Nanobody designs against a RelE/ParE family toxin

A helical phenylalanine, with aliphatic and charged side chains around it, marked the site addressed on this target, a type II toxin-antitoxin system RelE/ParE family toxin from Actinomycetota. The binder was a nanobody (VHH) of 122 residues. All structures and all changes in binding described here were computed, and none was checked by experiment.

Target sequence: MTQELRVHSDARREFNDAIDYYERESPGLGLLFTDEVDAGFARIRKHPGAAPQVAKDVRKLVLAKFPYNLIYETREDSLRILAVAHQRKRPYYWRGRR

Starting nanobody: DVQLVESGGGSVQAGGSLRLSCAASGRTFRRSTMAWFRQAPGKEREFVVAIIWIFLEPSYADSVKGRFTISVDNAKDTVYLQMNSLKPEDTAVYYCAAIPVTKRGIEDYQYWGLGTQVTVSS

The two are predicted to dock like this:
């Protein structure tokens, strides 16, 4: 079964906060961030086991153009994005979202 | 650079169902919140449902929750609105619209379809 990708509500909030921040920095930058996240989700769907593990069943995909990581949990039939995490955030701050 | 074409409108008796389609094209629709709005004669345009394309999580107006379902077909670049348990008050022209995810508010929706008529008779 192709794995379904779901996004935790806190990760959605983090995404929205990031695009608001980047739009304040420069108009249009939030759209480039959106492109990077979309590409990241596509990579996770295609190669769910490629990114390094950071905990049991949890992996970290580093975005190339922005200082953010996509933290995701792999399950038998699904993928969950736990965080759209700025790289300066405390490690594992998302553990409660599992 | 987003073009939106609605289809699937028509007439149906109360309690019936219709499925609307909105075919999206252009390079930027994946950066968008996609939405359905409706407008009955003599009334203001009303929000129905929105979905951020990349997250696939919808937000519904209270008046349609439980009856309407939005979905996305990425292979066809199409958004669907499944409308069940239709009521005469759902009679309206339904519009597909798109706004960049970085913007909010109805006045900021930049791309609109031409609309499709839905008529629900008693």
């Amino acid at each position: 079964m192709t794995q379904e990708l779901r996004v935790h509500s806190d990760a959605r909030r983090e995404f929205n906060d990031a695009i608001d921040y980047y739009e304040r920095e420069s108009p249009g930058l939030g759209l480039l961030f959106t492109d990077e996240v979309d590409a990241g989700f596509a990579r996770i769907r295609k190669h769910p086991g490629a990114a390094p593990q950071v905990a049991k069943d949890v992996r970290k995909l580093v975005l190339a153009k922005f200082p953010y990581n996509l933290i995701y949990e792999t399950r038998e039939d699904s993928l969950r994005i736990l965080a759209v995490a700025h790289q300066r955030k405390r490690p594992y701050y998302w553990r409660g979202r599992r | 650079d987003v073009q939106l074409v609605e289809s699937g409108g028509g007439s149906v008796q109360a309690g019936g169902s219709l499925r609307l389609s909105c075919a999206a094209s252009g390079r930027t629709f994946r950066r968008s919140t996609m939405a359905w709005f409706r407008q009955a004669p003599g009334k203001e345009r009303e929000f129905v449902v929105a979905i951020i394309w990349i997250f696939l999580e919808p937000s519904y107006a209270d008046s349609v929750k439980g009856r309407f379902t939005i979905s996305v077909d990425n292979a066809k670049d199409t958004v669907y609105l499944q409308m069940n348990s239709l009521k005469p008050e759902d009679t309206a022209v339904y519009y597909c619209a798109a706004i960049p995810v970085t913007k909010r508010g109805i006045e900021d929706y930049q791309y609109w379809g031409l609309g499709t008529q839905v008529t629900v008779s008693s």

Residues are numbered sequentially along each chain, without an antibody numbering scheme. In the starting model, the binder's CDR2 placed Ile54 and Phe55 against that phenylalanine, target Phe15. Phe55 also reached target Val7, Arg12 and Phe41, while binder Glu57 paired with Arg12. In CDR1, Arg30 and Arg31 formed salt bridges with target Asp38 and Asp35, respectively. In CDR3, Val101 and Thr102 rested on the target's helical surface, and Arg104 paired with target Asp20. Each design was made from the running best and compared with it.

Design 1. I99R replaced a CDR3 isoleucine that had no persistent contact with the target. The edit was predicted to be beneficial, and this design became the running best. Arg99 made no lasting contact either, so the contacts did not explain the gain. Extra positive charge near a site rich in acidic residues may have helped, as may a change in how the loop was supported, but both ideas are conjecture.

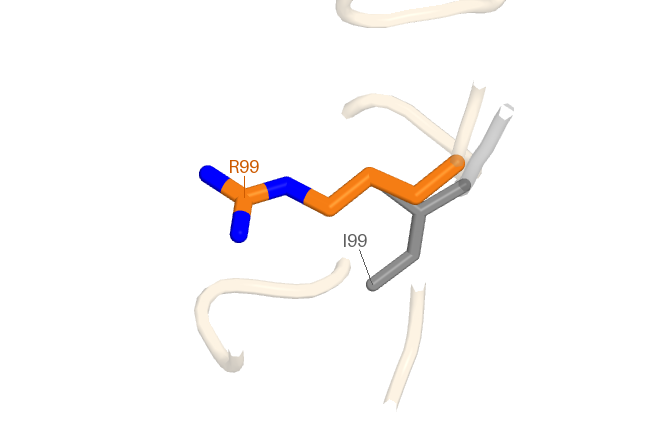
Binder edit I99R, with no target residue near enough to draw; in the close-ups the old side chain is gray, the new one orange and target residues blue. Only one of the repeated predictions is pictured each time, with dashes for its possible hydrogen bonds; some don't hold up in repeat predictions, and the text doesn't count them.

Design 2. V101M+T102R changed adjacent CDR3 residues. Val101 had lain against target Ile19 and Thr34, and Thr102 against Ile19, Glu23, Gly30 and Leu31. The pair was strongly disfavored by the calculation and was dropped. The nanobody moved to a different pose, with Met101 on target Phe15 and Arg102 against Asn16 and paired with Asp20. The salt bridges from binder Arg31 to Asp35 and from binder Arg104 to Asp20 were lost, as was the packing of binder Glu57 on Arg12. The longer side chains probably did not fit the original arrangement, though this design could not apportion the blame.

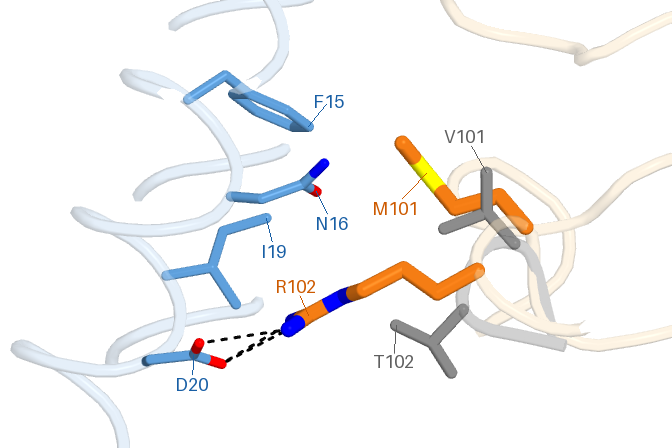
V101M+T102R, with the old binder laid onto the new pose and target Phe15, Asn16, Ile19 and Asp20 drawn.

Design 3. V101L added a single carbon to the CDR3 valine that touched target Ile19 and Thr34. It ranked far worse than the running best, and valine stayed. Leu101 kept Thr34 but met Phe15 in place of Ile19, turning toward the same target residue as the methionine had. Hydrophobic character alone was evidently not enough. A likely reading is that this space suited a short, beta-branched side chain, and that longer ones crowded the area around Phe15.

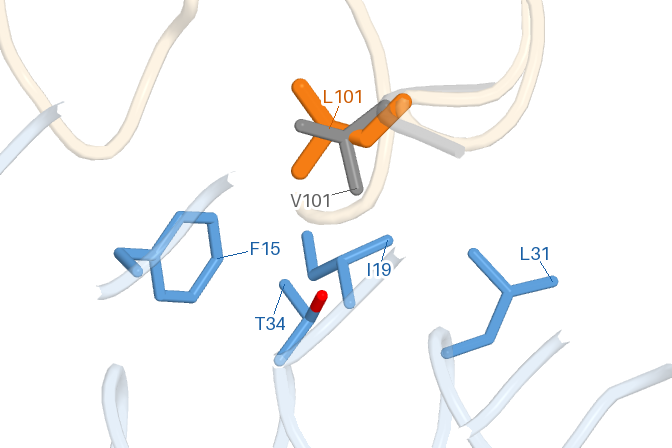
V101L shown with target Phe15, Ile19, Leu31 and Thr34.

Design 4. T28F+I52R combined a CDR1 edit, at a threonine with no regular target contact, and a CDR2 edit, at an isoleucine that only grazed target Asn16. The design scored above the running best, and both edits were carried forward. Phe28 stayed off the target, whereas Arg52 formed a hydrogen bond to Asn16. Elsewhere, binder Val101 lost its contact with Ile19. Arginine has the reach and the donor groups to engage an amide that isoleucine could only brush, which makes it a plausible source of the gain, but neither edit was tested alone.

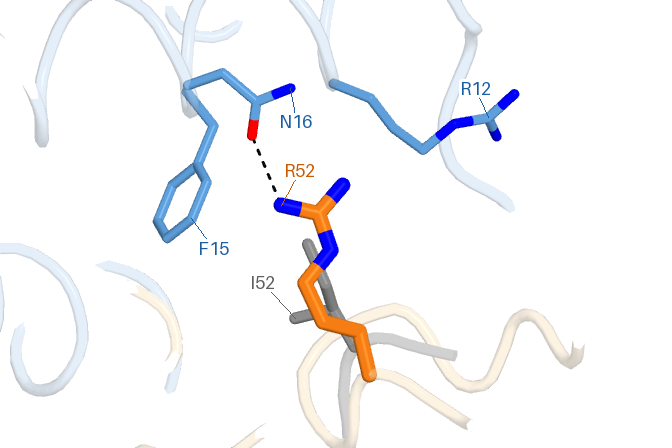
I52R shown with target Arg12, Phe15 and Asn16.

Design 5. R31L put an aliphatic side chain in place of the CDR1 arginine that leaned on target Leu31 and paired with Asp35. The edit was predicted to be highly damaging and was not kept. The new leucine touched target Leu31, Thr34 and Asp35, but it could form no salt bridge, and the neighboring bridge from binder Arg30 to Asp38 disappeared too. Covering a carboxylate with a nonpolar group, with no charge to compensate, probably cost more than the packing returned.

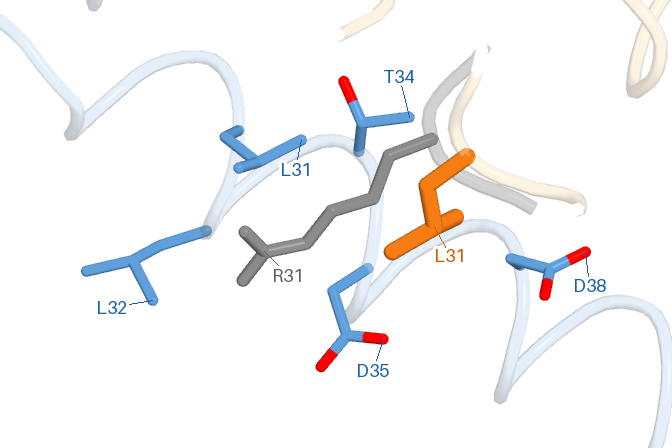
R31L shown with target Leu31, Leu32, Thr34, Asp35 and Asp38.

Design 6. T102R, now on its own, altered the CDR3 threonine nestled among target Ile19, Glu23, Gly30 and Leu31. It scored far below the running best and was discarded. The calculation could not place the nanobody reliably, so no new contacts could be assigned. Although nearby Glu23 might seem to invite a positive charge, threonine sat close against a glycine, where the helix backbone is exposed, and arginine was probably too large for that spot. This edit could thus be harmful without V101M.

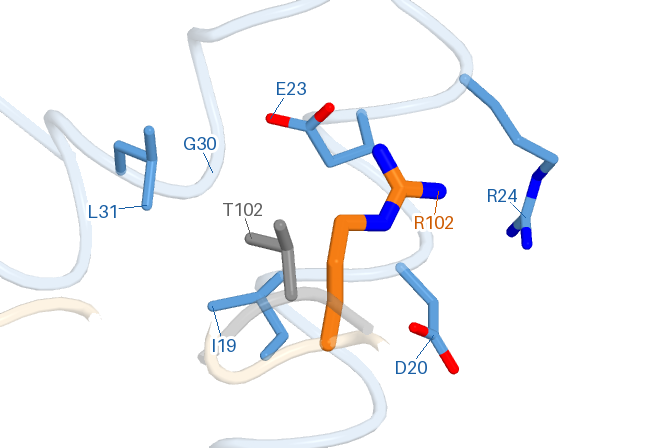
T102R laid onto the earlier design's pose, with target Ile19, Asp20, Glu23, Arg24, Gly30 and Leu31.

Design 7. L56M exchanged a CDR2 leucine that had no sustained contact with the target. The change was predicted to be neutral, and the running best was unchanged. Met56 did not engage the target either, and binder Glu57 lost its packing against Arg12 at no evident cost. Despite following directly after Phe55, this position seemed to contribute little, at least when one hydrophobic residue replaced another.

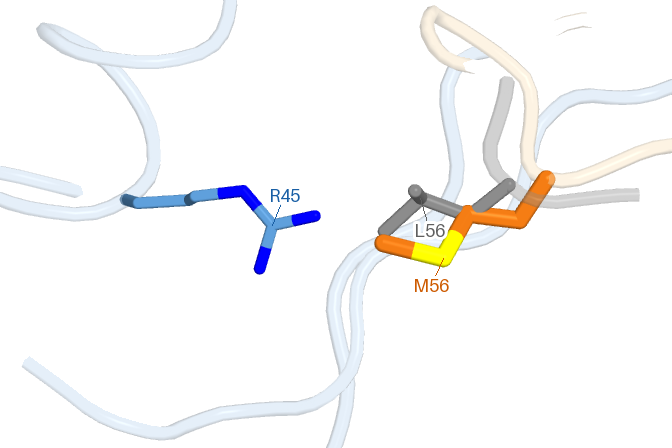
L56M shown with target Arg45.

Design 8. R30I+E57W replaced charged residues in CDR1 and CDR2. Arg30 had rested on and paired with target Asp38, and Glu57 had done the same with target Arg12. The combination was predicted to be severely deleterious and was abandoned. No trustworthy pose emerged. Putting hydrophobic groups opposite both an acid and a base may have left those target charges without partners, and the bulk of tryptophan may have added a clash. Which edit mattered more could not be determined.

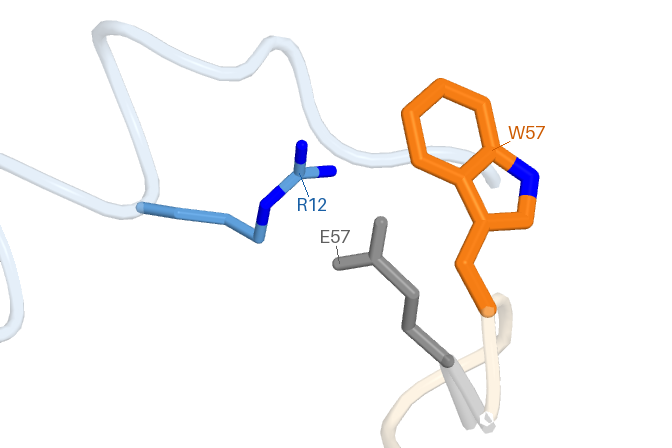
E57W laid onto the earlier design's pose, with target Arg12.

Design 9. R31Y placed an aromatic ring with a hydroxyl at the CDR1 position where arginine contacted target Leu31 and bridged to Asp35. The calculation disfavored it heavily, so arginine remained. Tyr31 lay against target Thr34, Asp35 and Asp38 and hydrogen-bonded to Asp35, but no longer touched Leu31. A neutral hydrogen bond apparently could not stand in for the ion pair. Together with the leucine result, this suggested that positive charge mattered more here than additional surface contact.

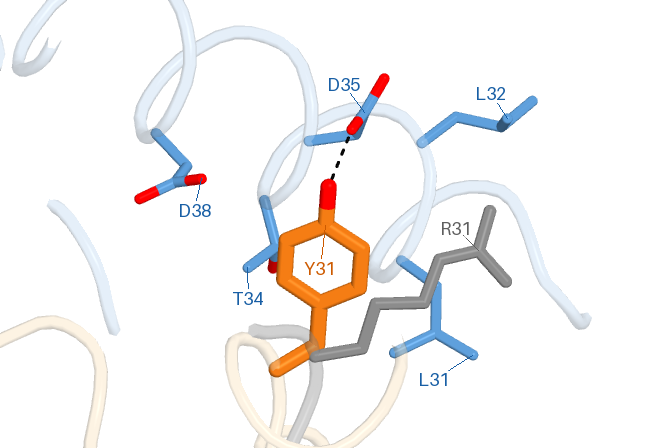
R31Y shown with target Leu31, Leu32, Thr34, Asp35 and Asp38.

Design 10. R27Y changed another CDR1 arginine, which in the running best also formed a salt bridge with target Asp35. The design ranked about level with the running best and was not adopted. Tyr27 had no stable target contact, while binder Arg104 gained a hydrogen bond to the backbone of target Asn16. The lost bridge may have been secondary, since Arg31 still served Asp35, or the new bond may have offset it. The same substitution thus had very different consequences at two arginines sharing a partner.

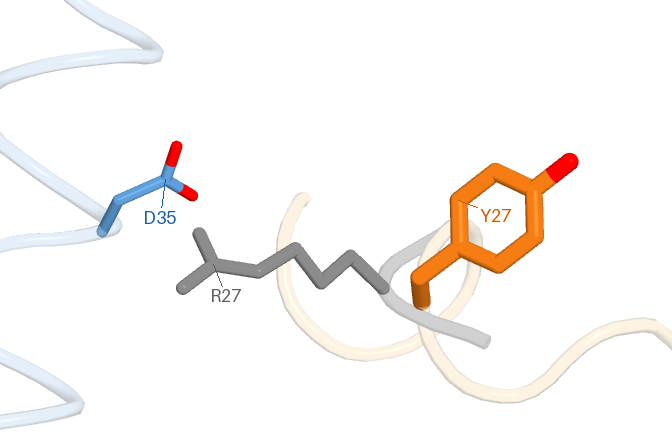
R27Y shown with target Asp35.

Design 11. R31F returned to the CDR1 arginine that met target Leu31 and Asp35, this time with a wholly nonpolar ring. It ranked much worse and was set aside. The model gave no dependable binding arrangement from which to read contacts. Phenylalanine offers a carboxylate neither a charge nor a conventional hydrogen bond, so the result was consistent with Asp35 needing a cationic partner at this position.

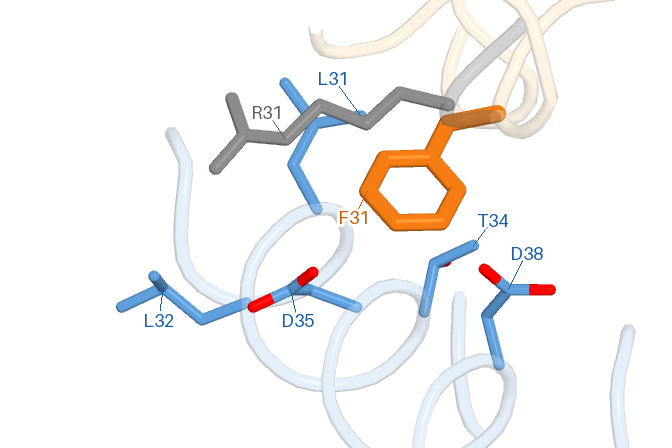
R31F shown with target Leu31, Leu32, Thr34, Asp35 and Asp38.

Design 12. W53V shrank a CDR2 tryptophan that made no consistent contact with the target. The edit was predicted to be advantageous and joined the running best. Val53 likewise stayed clear of the target, and binder Glu57 gave up its packing on Arg12 while keeping the salt bridge. These contacts offered no explanation for the improvement. Position 53 lies between Arg52 and Ile54, so a smaller residue might have let the loop settle more comfortably.

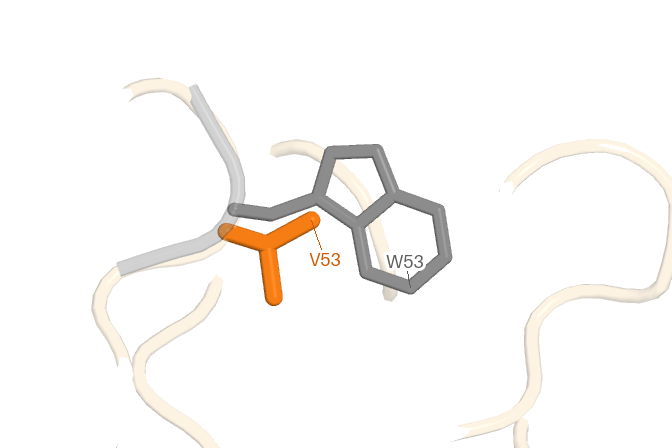
W53V, with no target residue near enough to draw.

Design 13. R30N altered the CDR1 arginine that touched and paired with target Asp38 but also lay near the like charge of target Arg45. The substitution was predicted to be tolerated, with no clear gain, and Arg30 was retained. Asn30 stayed against Asp38 and hydrogen-bonded to it, while binder Arg104 lost its packing on Asn16. Relief of the repulsion from Arg45 may have balanced the loss of the salt bridge. Charge therefore seemed dispensable here when a polar contact remained, something the isoleucine in design 8 could not have supplied.

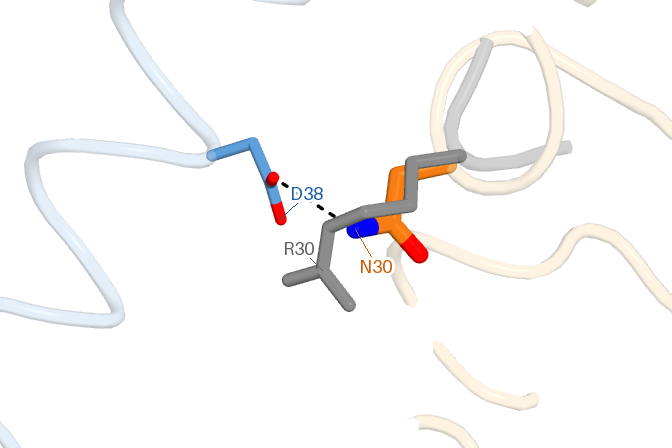
R30N shown with target Asp38.

Design 14. T102S removed a methyl group from the CDR3 threonine that contacted target Ile19, Glu23, Gly30 and Leu31. The design scored below the running best, though less drastically than T102R had, and was not carried forward. Ser102 held on to Glu23 alone. The methyl probably supplied the fit against Ile19, Gly30 and Leu31. With both a smaller and a much larger residue disfavored, threonine appeared well matched to the available space.

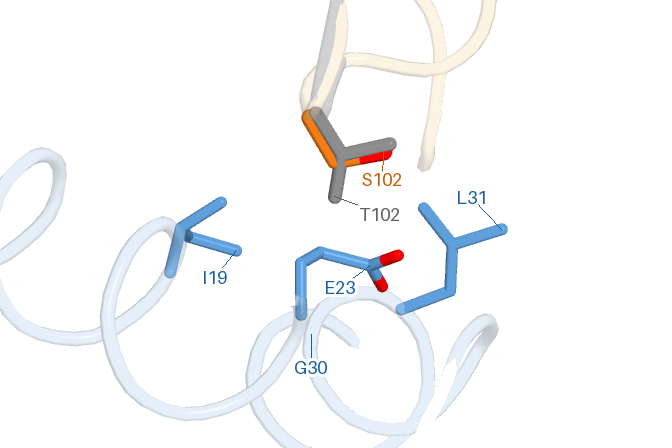
T102S shown with target Ile19, Glu23, Gly30 and Leu31.

Design 15. R31Q+I54V changed the CDR1 arginine that engaged target Leu31 and Asp35, along with the CDR2 isoleucine lying on target Phe15, Val37, Asp38 and Phe41. The pair was predicted to be strongly deleterious, and neither edit was kept. Gln31 preserved the packing on Leu31 but offered Asp35 a neutral hydrogen bond. Val54 touched Thr34, Asp38 and Phe41, losing Phe15 and Val37, and binder Phe55 lost target Val7. Binder Glu57 regained its packing on Arg12, and binder Arg30 was no longer close to Arg45, but these changes did not compensate. The missing charge and the thinner hydrophobic contact were both plausible causes and could not be separated.

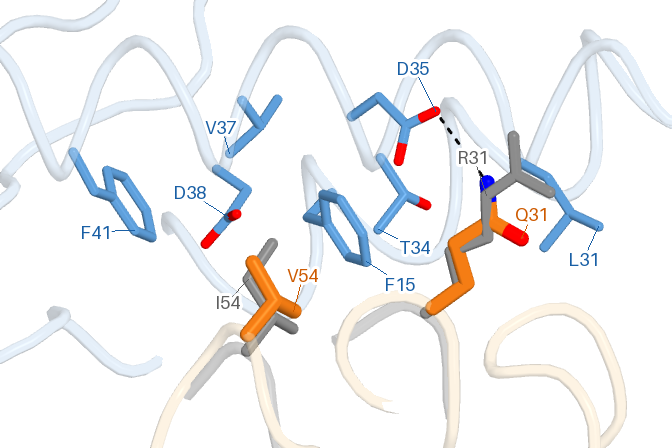
R31Q+I54V shown with target Phe15, Leu31, Thr34, Asp35, Val37, Asp38 and Phe41.

Design 16. T102A+R104V trimmed two CDR3 residues. Thr102 had fitted against target Ile19, Glu23, Gly30 and Leu31, and Arg104 had lain along Asn16 and paired with Asp20. The design ranked far below the running best and was rejected. Its docking was too uncertain to interpret. Alanine probably underfilled the threonine site, as serine had, and valine could not pair with Asp20. Arg104 was never edited alone, so its own contribution remained unknown.

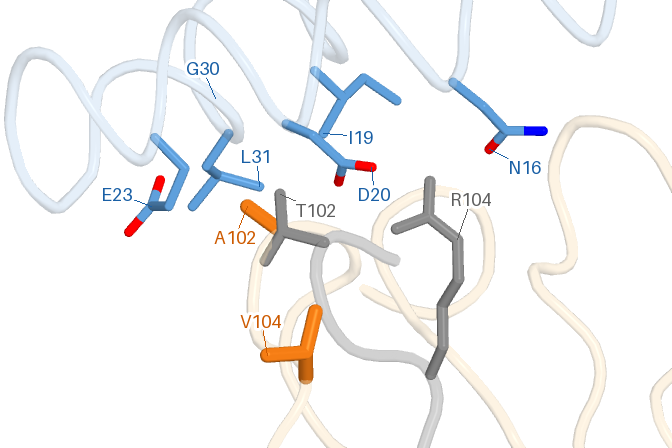
T102A+R104V laid onto the earlier design's pose, with target Asn16, Ile19, Asp20, Glu23, Gly30 and Leu31.

The best design overall was design 12, which carried T28F+I52R+W53V+I99R. It ranked far better than the starting nanobody, and its interface was predicted with confidence. Of its edited residues, only Arg52 steadily contacted the target.

Final nanobody: DVQLVESGGGSVQAGGSLRLSCAASGRFFRRSTMAWFRQAPGKEREFVVAIRVIFLEPSYADSVKGRFTISVDNAKDTVYLQMNSLKPEDTAVYYCAARPVTKRGIEDYQYWGLGTQVTVSS

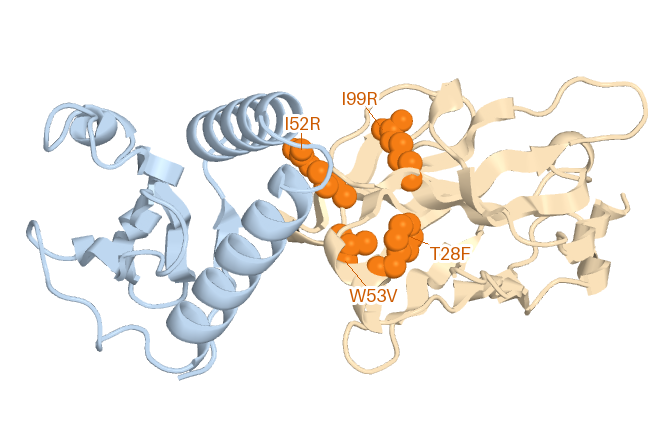
The whole final complex, with the target pale blue, the binder pale orange and the side chains that differ from the start as orange spheres.

For this target, the predictions favored a hydrophobic center with well-placed polar partners around it. Binder Ile54 and Phe55 covered target Phe15 and Phe41, extending to Val37 and Val7, although neither was tested in isolation. The clearest preferences were arginine at binder position 31, facing target Asp35 and Leu31, and compact beta-branched residues in CDR3: valine at 101 against Thr34, and threonine at 102 against Ile19, Glu23, Gly30 and Leu31. Binder Arg52 on Asn16, Glu57 on Arg12 and Arg104 on Asp20 completed the modelled interface, with support only from combined edits. Position 30 accepted either arginine or asparagine opposite Asp38, and positions 27 and 56 tolerated the substitutions tried.

The predictions argued against neutral residues at 31, even hydrogen-bond donors, against longer side chains at 101 and against a change of size at 102. Paired edits that put hydrophobic residues opposite the target's charges were also disfavored. The computed gains came from keeping the existing interface residues and editing positions that had little or no contact with the target.